# Reading mutations at a nanobody interface with a cyanobacterial protein

A phenylalanine, the last of three in a row, ends the chain of the target, a low-complexity protein from Cyanophyceae. This residue and the helices near it form the site for a 118-residue nanobody.

Target sequence: MKKLLFTACCVLPLAIAPQVRAENLTHLSQLLSSRQCQNCQLTRSGLANARLDGADLRGADLRQANLSRADLSLADLRGANLTGASLVGANLAGADLEGANLDGADLREAYLAGANFTNTSLRTFYIARAVGLLDAPVSAEQLYQWGFVEGENKNYRMAIAYYDAAANQEPDNGAIYLSRAIARYQLRDFAQAQQDATFAQTLFTSQGSTVGVDASQRLLDEIDLALNPKQDSGNTAGNILSAISSVLLRFFF

Starting nanobody: EVQLVESGGGLVQPGGSLTLSCAASGSISSFASMAWYRQAPGKKRELVAGITRGGFKGYADSVKGRFTISRDNAKNSVYLQMNSLRAEDTAVYYCAVKRGLFSEIAHWGQGTLVTVSS

All structures and effects on binding described here are computed, and none is measured in a laboratory. Numbering is sequential along each chain and follows no antibody scheme. Every residue mentioned with a number above 118 is the target's.

In the starting model, binder residues S33, A35, L47, T52, F56 and K98 surround the target's terminal F253. Binder S33, Y37 and K98 hydrogen-bond to the backbone of target F252, F253 and R250, respectively. F56 also reaches target F125, F148 and V149, while L101 and F102 lie against target E141. Each step mutates the best design so far.

## Step 1: G55Y and K98M

Would G55Y with K98M be expected to make binding worse or better?

Prediction: Far worse. In CDR3, K98 lies against target F253 and hydrogen-bonds to the R250 backbone, while G55 in CDR2 only grazes target F125. The variant cannot be placed reliably. Methionine lacks lysine's amino group and tyrosine adds bulk, so either mutation could be responsible. Neither is kept.

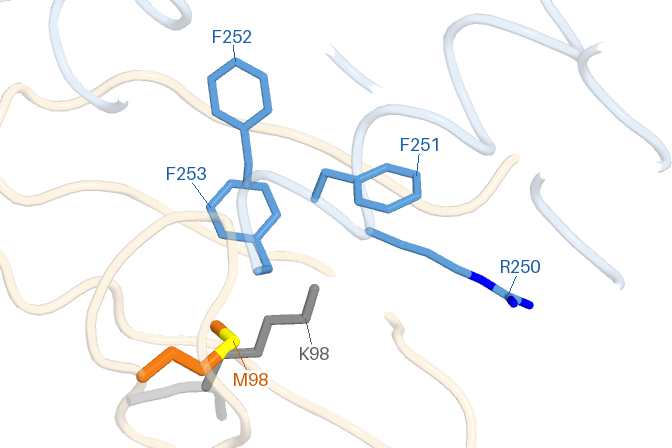
K98M beside target R250 to F253, with the old side chain gray, the new one orange and target residues blue. Each close-up shows one of several predicted models, with close polar atoms joined by dashes; only those that persist from model to model count as bonds in the text.

## Step 2: K57T and G58Y

If we swap in K57T and G58Y, does the modelled binder hold on any differently?

Prediction: Yes, it loses much of its hold. Both CDR2 positions originally brush target F253, and G58 also skims L249. No dependable binding arrangement emerges for the variant, perhaps because a tyrosine ring cannot fit where glycine sits. The starting design stays.

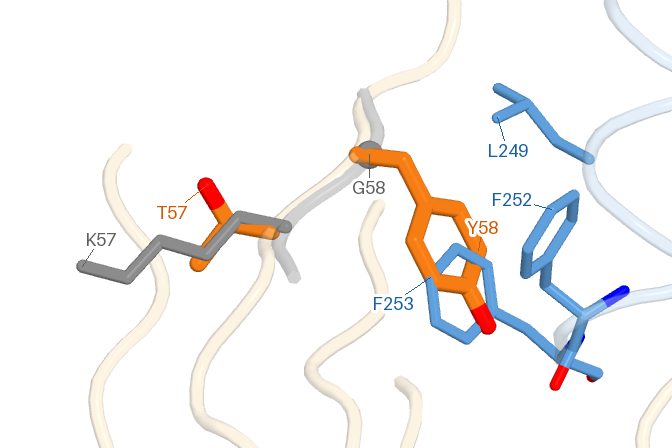
G58Y and K57T, overlaid on the earlier design's pose, near target L249, F252 and F253.

## Step 3: G54D and Y59R

G54D with Y59R: good idea or bad idea for predicted binding?

Prediction: Good idea, affinity is expected to rise. In CDR2, G54 hardly reaches target F125, whereas D54 rests against R123 and hydrogen-bonds to Q145. An acidic side chain plausibly suits this spot beside an arginine and an amide. Position 59 only grazes target L249 before and after, although the two mutations are not tested separately. Both carry forward.

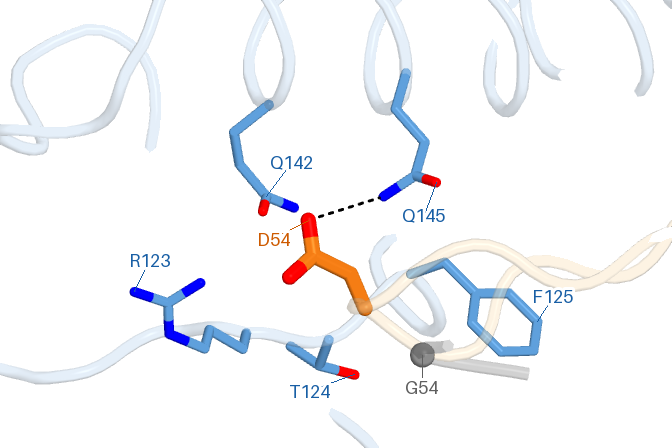
G54D with target R123, F125 and Q145.

## Step 4: F56I and L101Y

Is the computed effect of F56I with L101Y on affinity positive, negative or null?

Prediction: Strongly negative. F56 in CDR2 nestles among target F125, Q145, F148, V149, F252 and F253. L101 in CDR3 touches target E141 and F252, and its backbone hydrogen-bonds to E141. The variant has no trustworthy placement. Isoleucine may fill the aromatic cluster poorly, but this step alone cannot separate the mutations. Both are dropped.

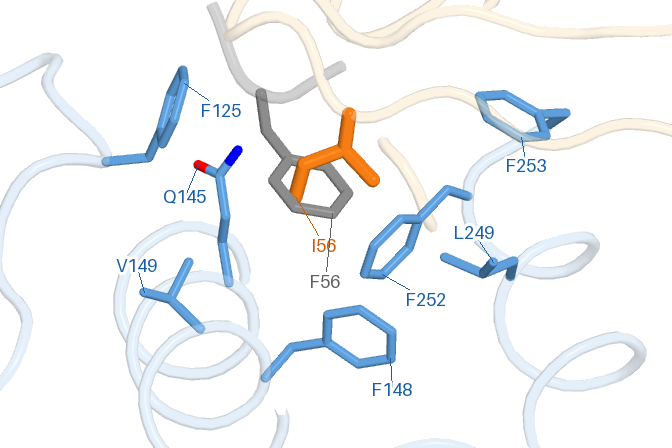
F56I among target F125, F148, V149, F252 and F253.

## Step 5: I51L and L101M

Does I51L with L101M raise predicted binding?

Prediction: It doesn't; modelled binding is about flat. Position 51 in CDR2 stays marginal to target F253. M101 keeps contact with target E141 and F252 and adds Q145, but loses the backbone hydrogen bond. Binder D54 trades R123 and Q145 for F125, and F102 leaves E141. Gains and losses may cancel, and the step 3 design stays.

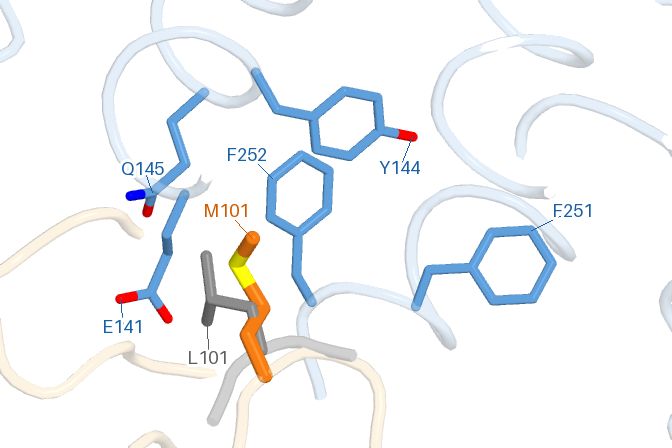
L101M beside target E141, Q145 and F252.

## Step 6: G50W and L101R

Hypothetically, would G50W with L101R make this nanobody worse or better at binding?

Prediction: Much worse. G50 in CDR2 sits at the edge of target F253, where tryptophan may find no room. Arginine at 101 could in principle pair with target E141, but it also brings charge beside the ring of F252. The variant's position is too uncertain to test either idea, and it is discarded.

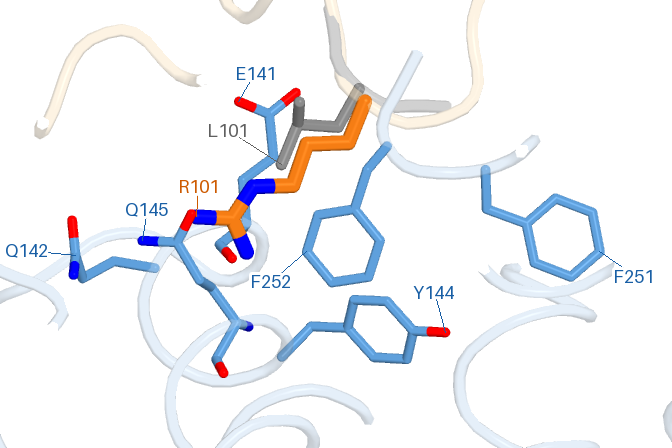
L101R, overlaid on the earlier design's pose, near target E141, Y144 and F252.

## Step 7: D54F and F56L

With D54F and F56L swapped in, does the modelled grip change?

Prediction: Yes, it weakens. F54 lies against target R123, F125 and Q145 but cannot make aspartate's hydrogen bond. L56 retains target F125 and F252 while losing Q145, F148, V149 and F253. Binder R53 gains a salt bridge to E141 and L101 gains contact with Q145, apparently too little to compensate. Neither mutation is kept.

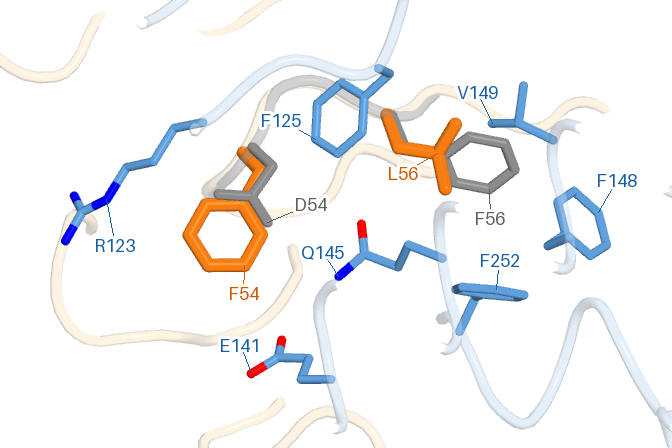
F56L and D54F with target R123, F125, Q145, F148 and F252.

## Step 8: T52V and G55A

T52V with G55A: good idea or bad idea for predicted binding?

Prediction: Bad idea; expected binding drops sharply. T52 in CDR2 touches target F252 and F253 and hydrogen-bonds to Q145. Valine has a similar shape but no hydroxyl. Alanine at 55, near target F125, may strain a turn that relies on glycine's flexibility. With no reliable complex, both explanations remain guesses, and the pair is dropped.

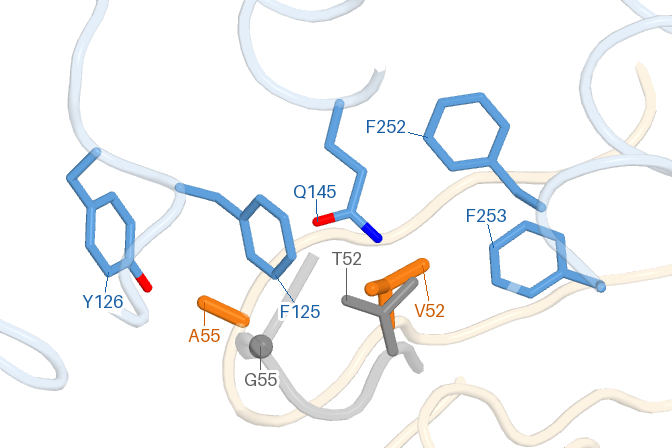
T52V and G55A near target F125, Q145, F252 and F253.

## Step 9: K57T, L101M and A106S

Is the computed effect of K57T, L101M and A106S on affinity positive, negative or null?

Prediction: Essentially null. T57 brushes target F253 as lysine does, and position 106 in CDR3 has no lasting target contact either way. M101 touches target E141, Y144 and F252 without the backbone hydrogen bond, and binder T52 loses its bond to Q145. Tolerance of K57T here points to G58Y as the likelier problem in step 2. The best design so far is unchanged.

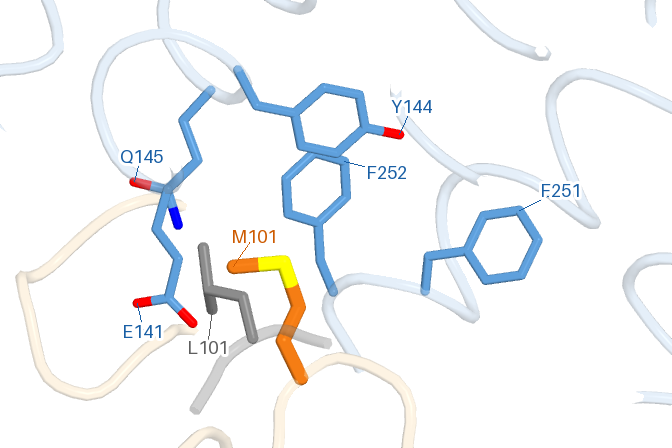
L101M with target E141, Y144 and F252.

## Step 10: S33G and R59S

Does S33G with R59S raise predicted binding?

Prediction: It doesn't; it lowers it. S33 in CDR1 hydrogen-bonds to the target's F252 backbone and rests on F253. Glycine loses the bond and most of that contact, and the bond from binder T52 to Q145 also goes. Position 59 remains peripheral to target L249, so the missing hydroxyl at 33 is the more plausible, though unproven, cause. Both are dropped.

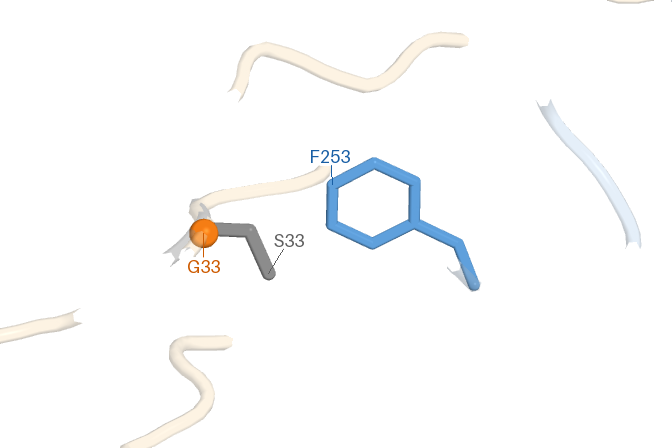
S33G beside target F253, with the old binder overlaid on the new pose.

## Step 11: D54Y and F102S

Would D54Y with F102S make the binder better?

Prediction: Probably not; it looks worse. F102 in CDR3 covers target E141, Y144, N173 and A175, whereas the small serine merely grazes F251. Y54 touches target R123 and Q142 but lacks the hydrogen bond to Q145, and binder L101 loses its backbone bond to E141. Losses in either loop could explain the result. The step 3 design stays.

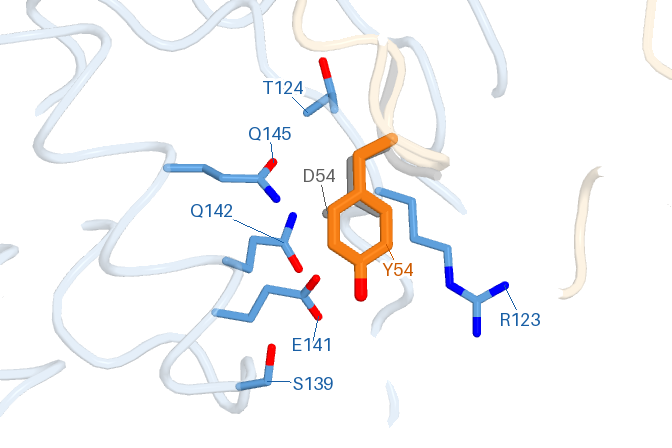
D54Y near target R123, Q142 and Q145.

## Step 12: A35Y and R53V

Would A35Y with R53V be expected to make binding worse or better?

Prediction: Far worse. R53 in CDR2 lies near the like-charged target R123, so removing its charge might seem helpful. However, A35 in CDR1 sits directly against target F253, and tyrosine could take the space that ring needs. The variant settles into no credible pose, leaving the cause uncertain, and is not kept.

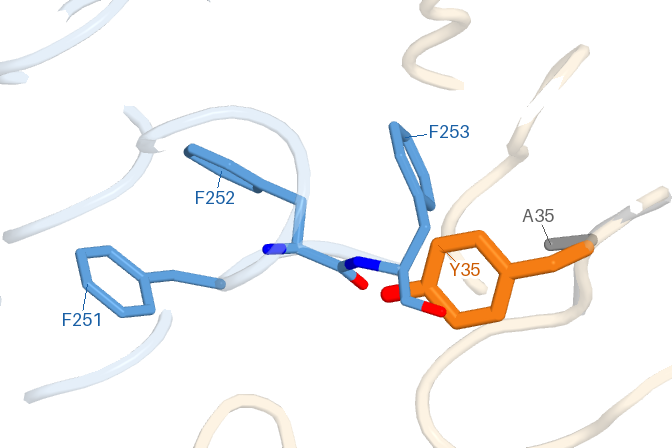
A35Y, overlaid on the earlier design's pose, beside target F251, F252 and F253.

## Step 13: F56Y and L101Y

If we swap in F56Y and L101Y, does the modelled binder hold on any differently?

Prediction: Yes, it holds on better. Y56 keeps a ring against target F125, F148 and F253 and hydrogen-bonds to E152, while giving up Q145, V149 and F252. Y101 preserves leucine's contacts, including the backbone bond to target E141, and adds Q145. Binder T52 loses its bond to Q145. Either tyrosine may supply the gain, and both carry forward.

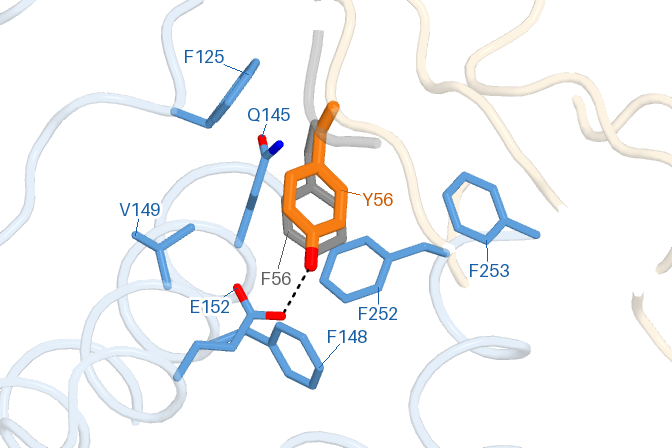
F56Y among target F125, F148, E152 and F253.

## Step 14: Y56F, R59Y and G100K

Y56F, R59Y and G100K together: good idea or bad idea for predicted binding?

Prediction: Good idea, computed affinity rises. The restored F56 exchanges target E152 and F253 for V149 and F252. Position 59 still only skims target L249, as position 100 in CDR3 does E141. Binder F102 gains a backbone-to-backbone hydrogen bond with F251, while Y101 leaves Q145. The new bond may help, but the contacts do not single out a mutation. All three carry forward. Since F56 and Y101 work together here, F56I is the likelier culprit in step 4.

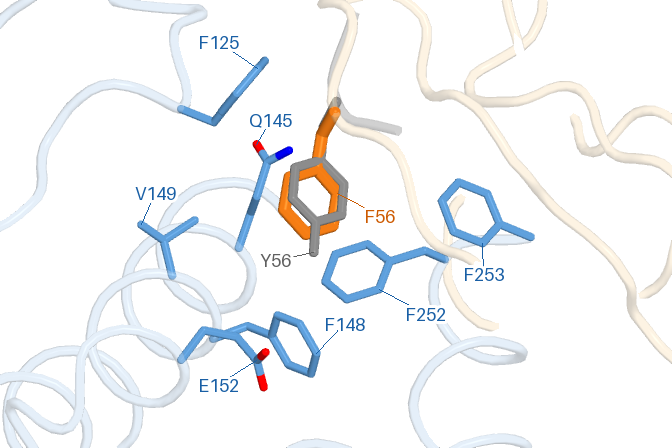
Y56F with target F125, F148, V149, E152 and F252.

## Step 15: K98L and F102M

Is the computed effect of K98L with F102M on affinity positive, negative or null?

Prediction: Negative. The nanobody sits differently on the target. L98 meets target T205 and S206 in place of R250 and F253, and M102 finds no stable partner where phenylalanine spans E141, Y144, N173, A175 and F251. One or both original CDR3 residues probably help set the orientation. The step 14 design stays.

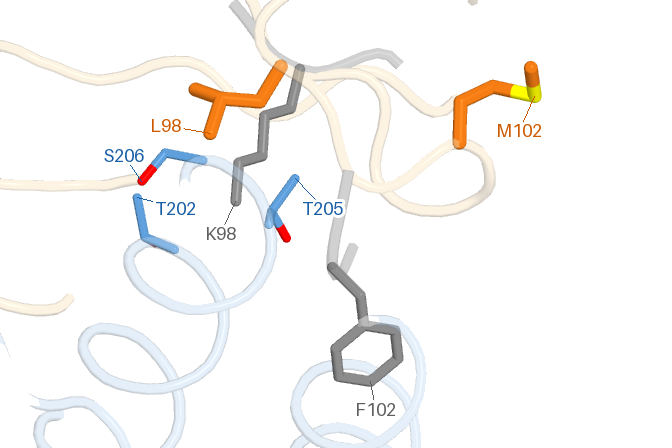
F102M and K98L with target T202, T205 and S206, the old binder overlaid on the new pose.

## Step 16: T52Y and F56Y

Does T52Y with F56Y raise predicted binding?

Prediction: It doesn't; it lowers it greatly. T52 lies against target F253, and F56 against the neighbouring aromatic cluster. The variant cannot be positioned with confidence. Because Y56 is accommodated in step 13, crowding by the much larger Y52 is the more likely explanation. Neither mutation is kept.

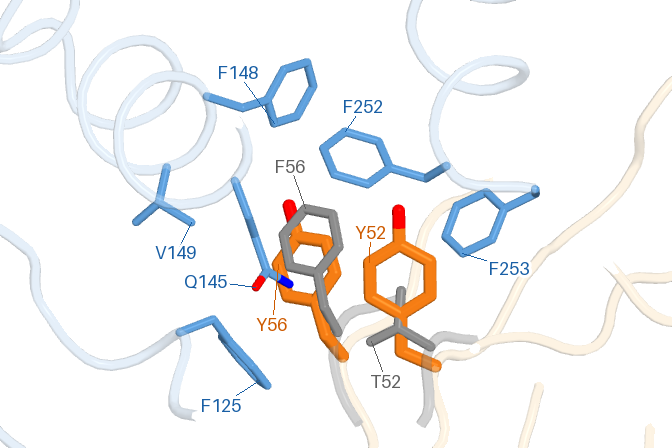
F56Y and T52Y, overlaid on the earlier design's pose, near target F125, F148, F252 and F253.

## The resulting design

The best design overall comes from step 14. It differs from the start by G54D, G100K and L101Y, is predicted to bind far better, and has a confidently modelled interface.

Final nanobody: EVQLVESGGGLVQPGGSLTLSCAASGSISSFASMAWYRQAPGKKRELVAGITRDGFKGYADSVKGRFTISRDNAKNSVYLQMNSLRAEDTAVYYCAVKRKYFSEIAHWGQGTLVTVSS

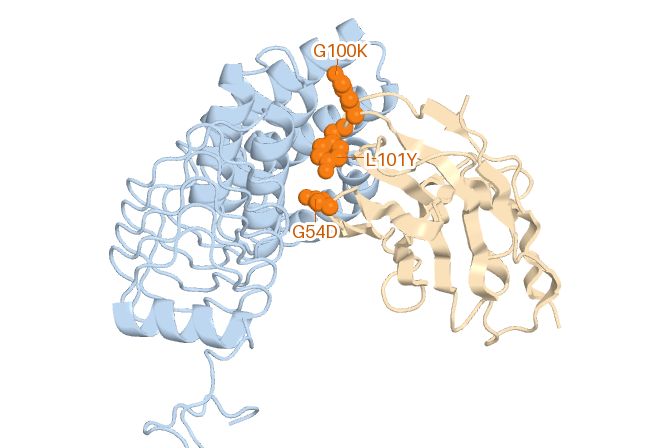
The whole final complex, with the target pale blue, the binder pale orange and the side chains that differ from the start as orange spheres.

## What this target wants from a binder

The predictions favor a binder that cradles the target's terminal F253 and hydrogen-bonds to the backbone at that end of the chain. S33, Y37 and K98 supply the polar groups, L47 and T52 line the cradle, and framework D61 bonds to target S242. Positions 35, 50, 52 and 58 appear to need small side chains: every variant with a large aromatic there fares far worse, though each also carries another mutation. Both variants replacing G55 fare just as poorly.

The models also favor three aromatic side chains: phenylalanine, or possibly tyrosine, at 56 against target F125 and F148; tyrosine at 101 against E141 and F252, where leucine and methionine are also tolerated; and phenylalanine at 102 against Y144 and A175. Aspartate is the best-supported choice at 54, although its contacts are not among the steady ones in the final model. The designs to avoid, according to the predictions, crowd F253, give up the ring at 56 or 102, or remove the hydrogen-bonding side chain at 33 or 98.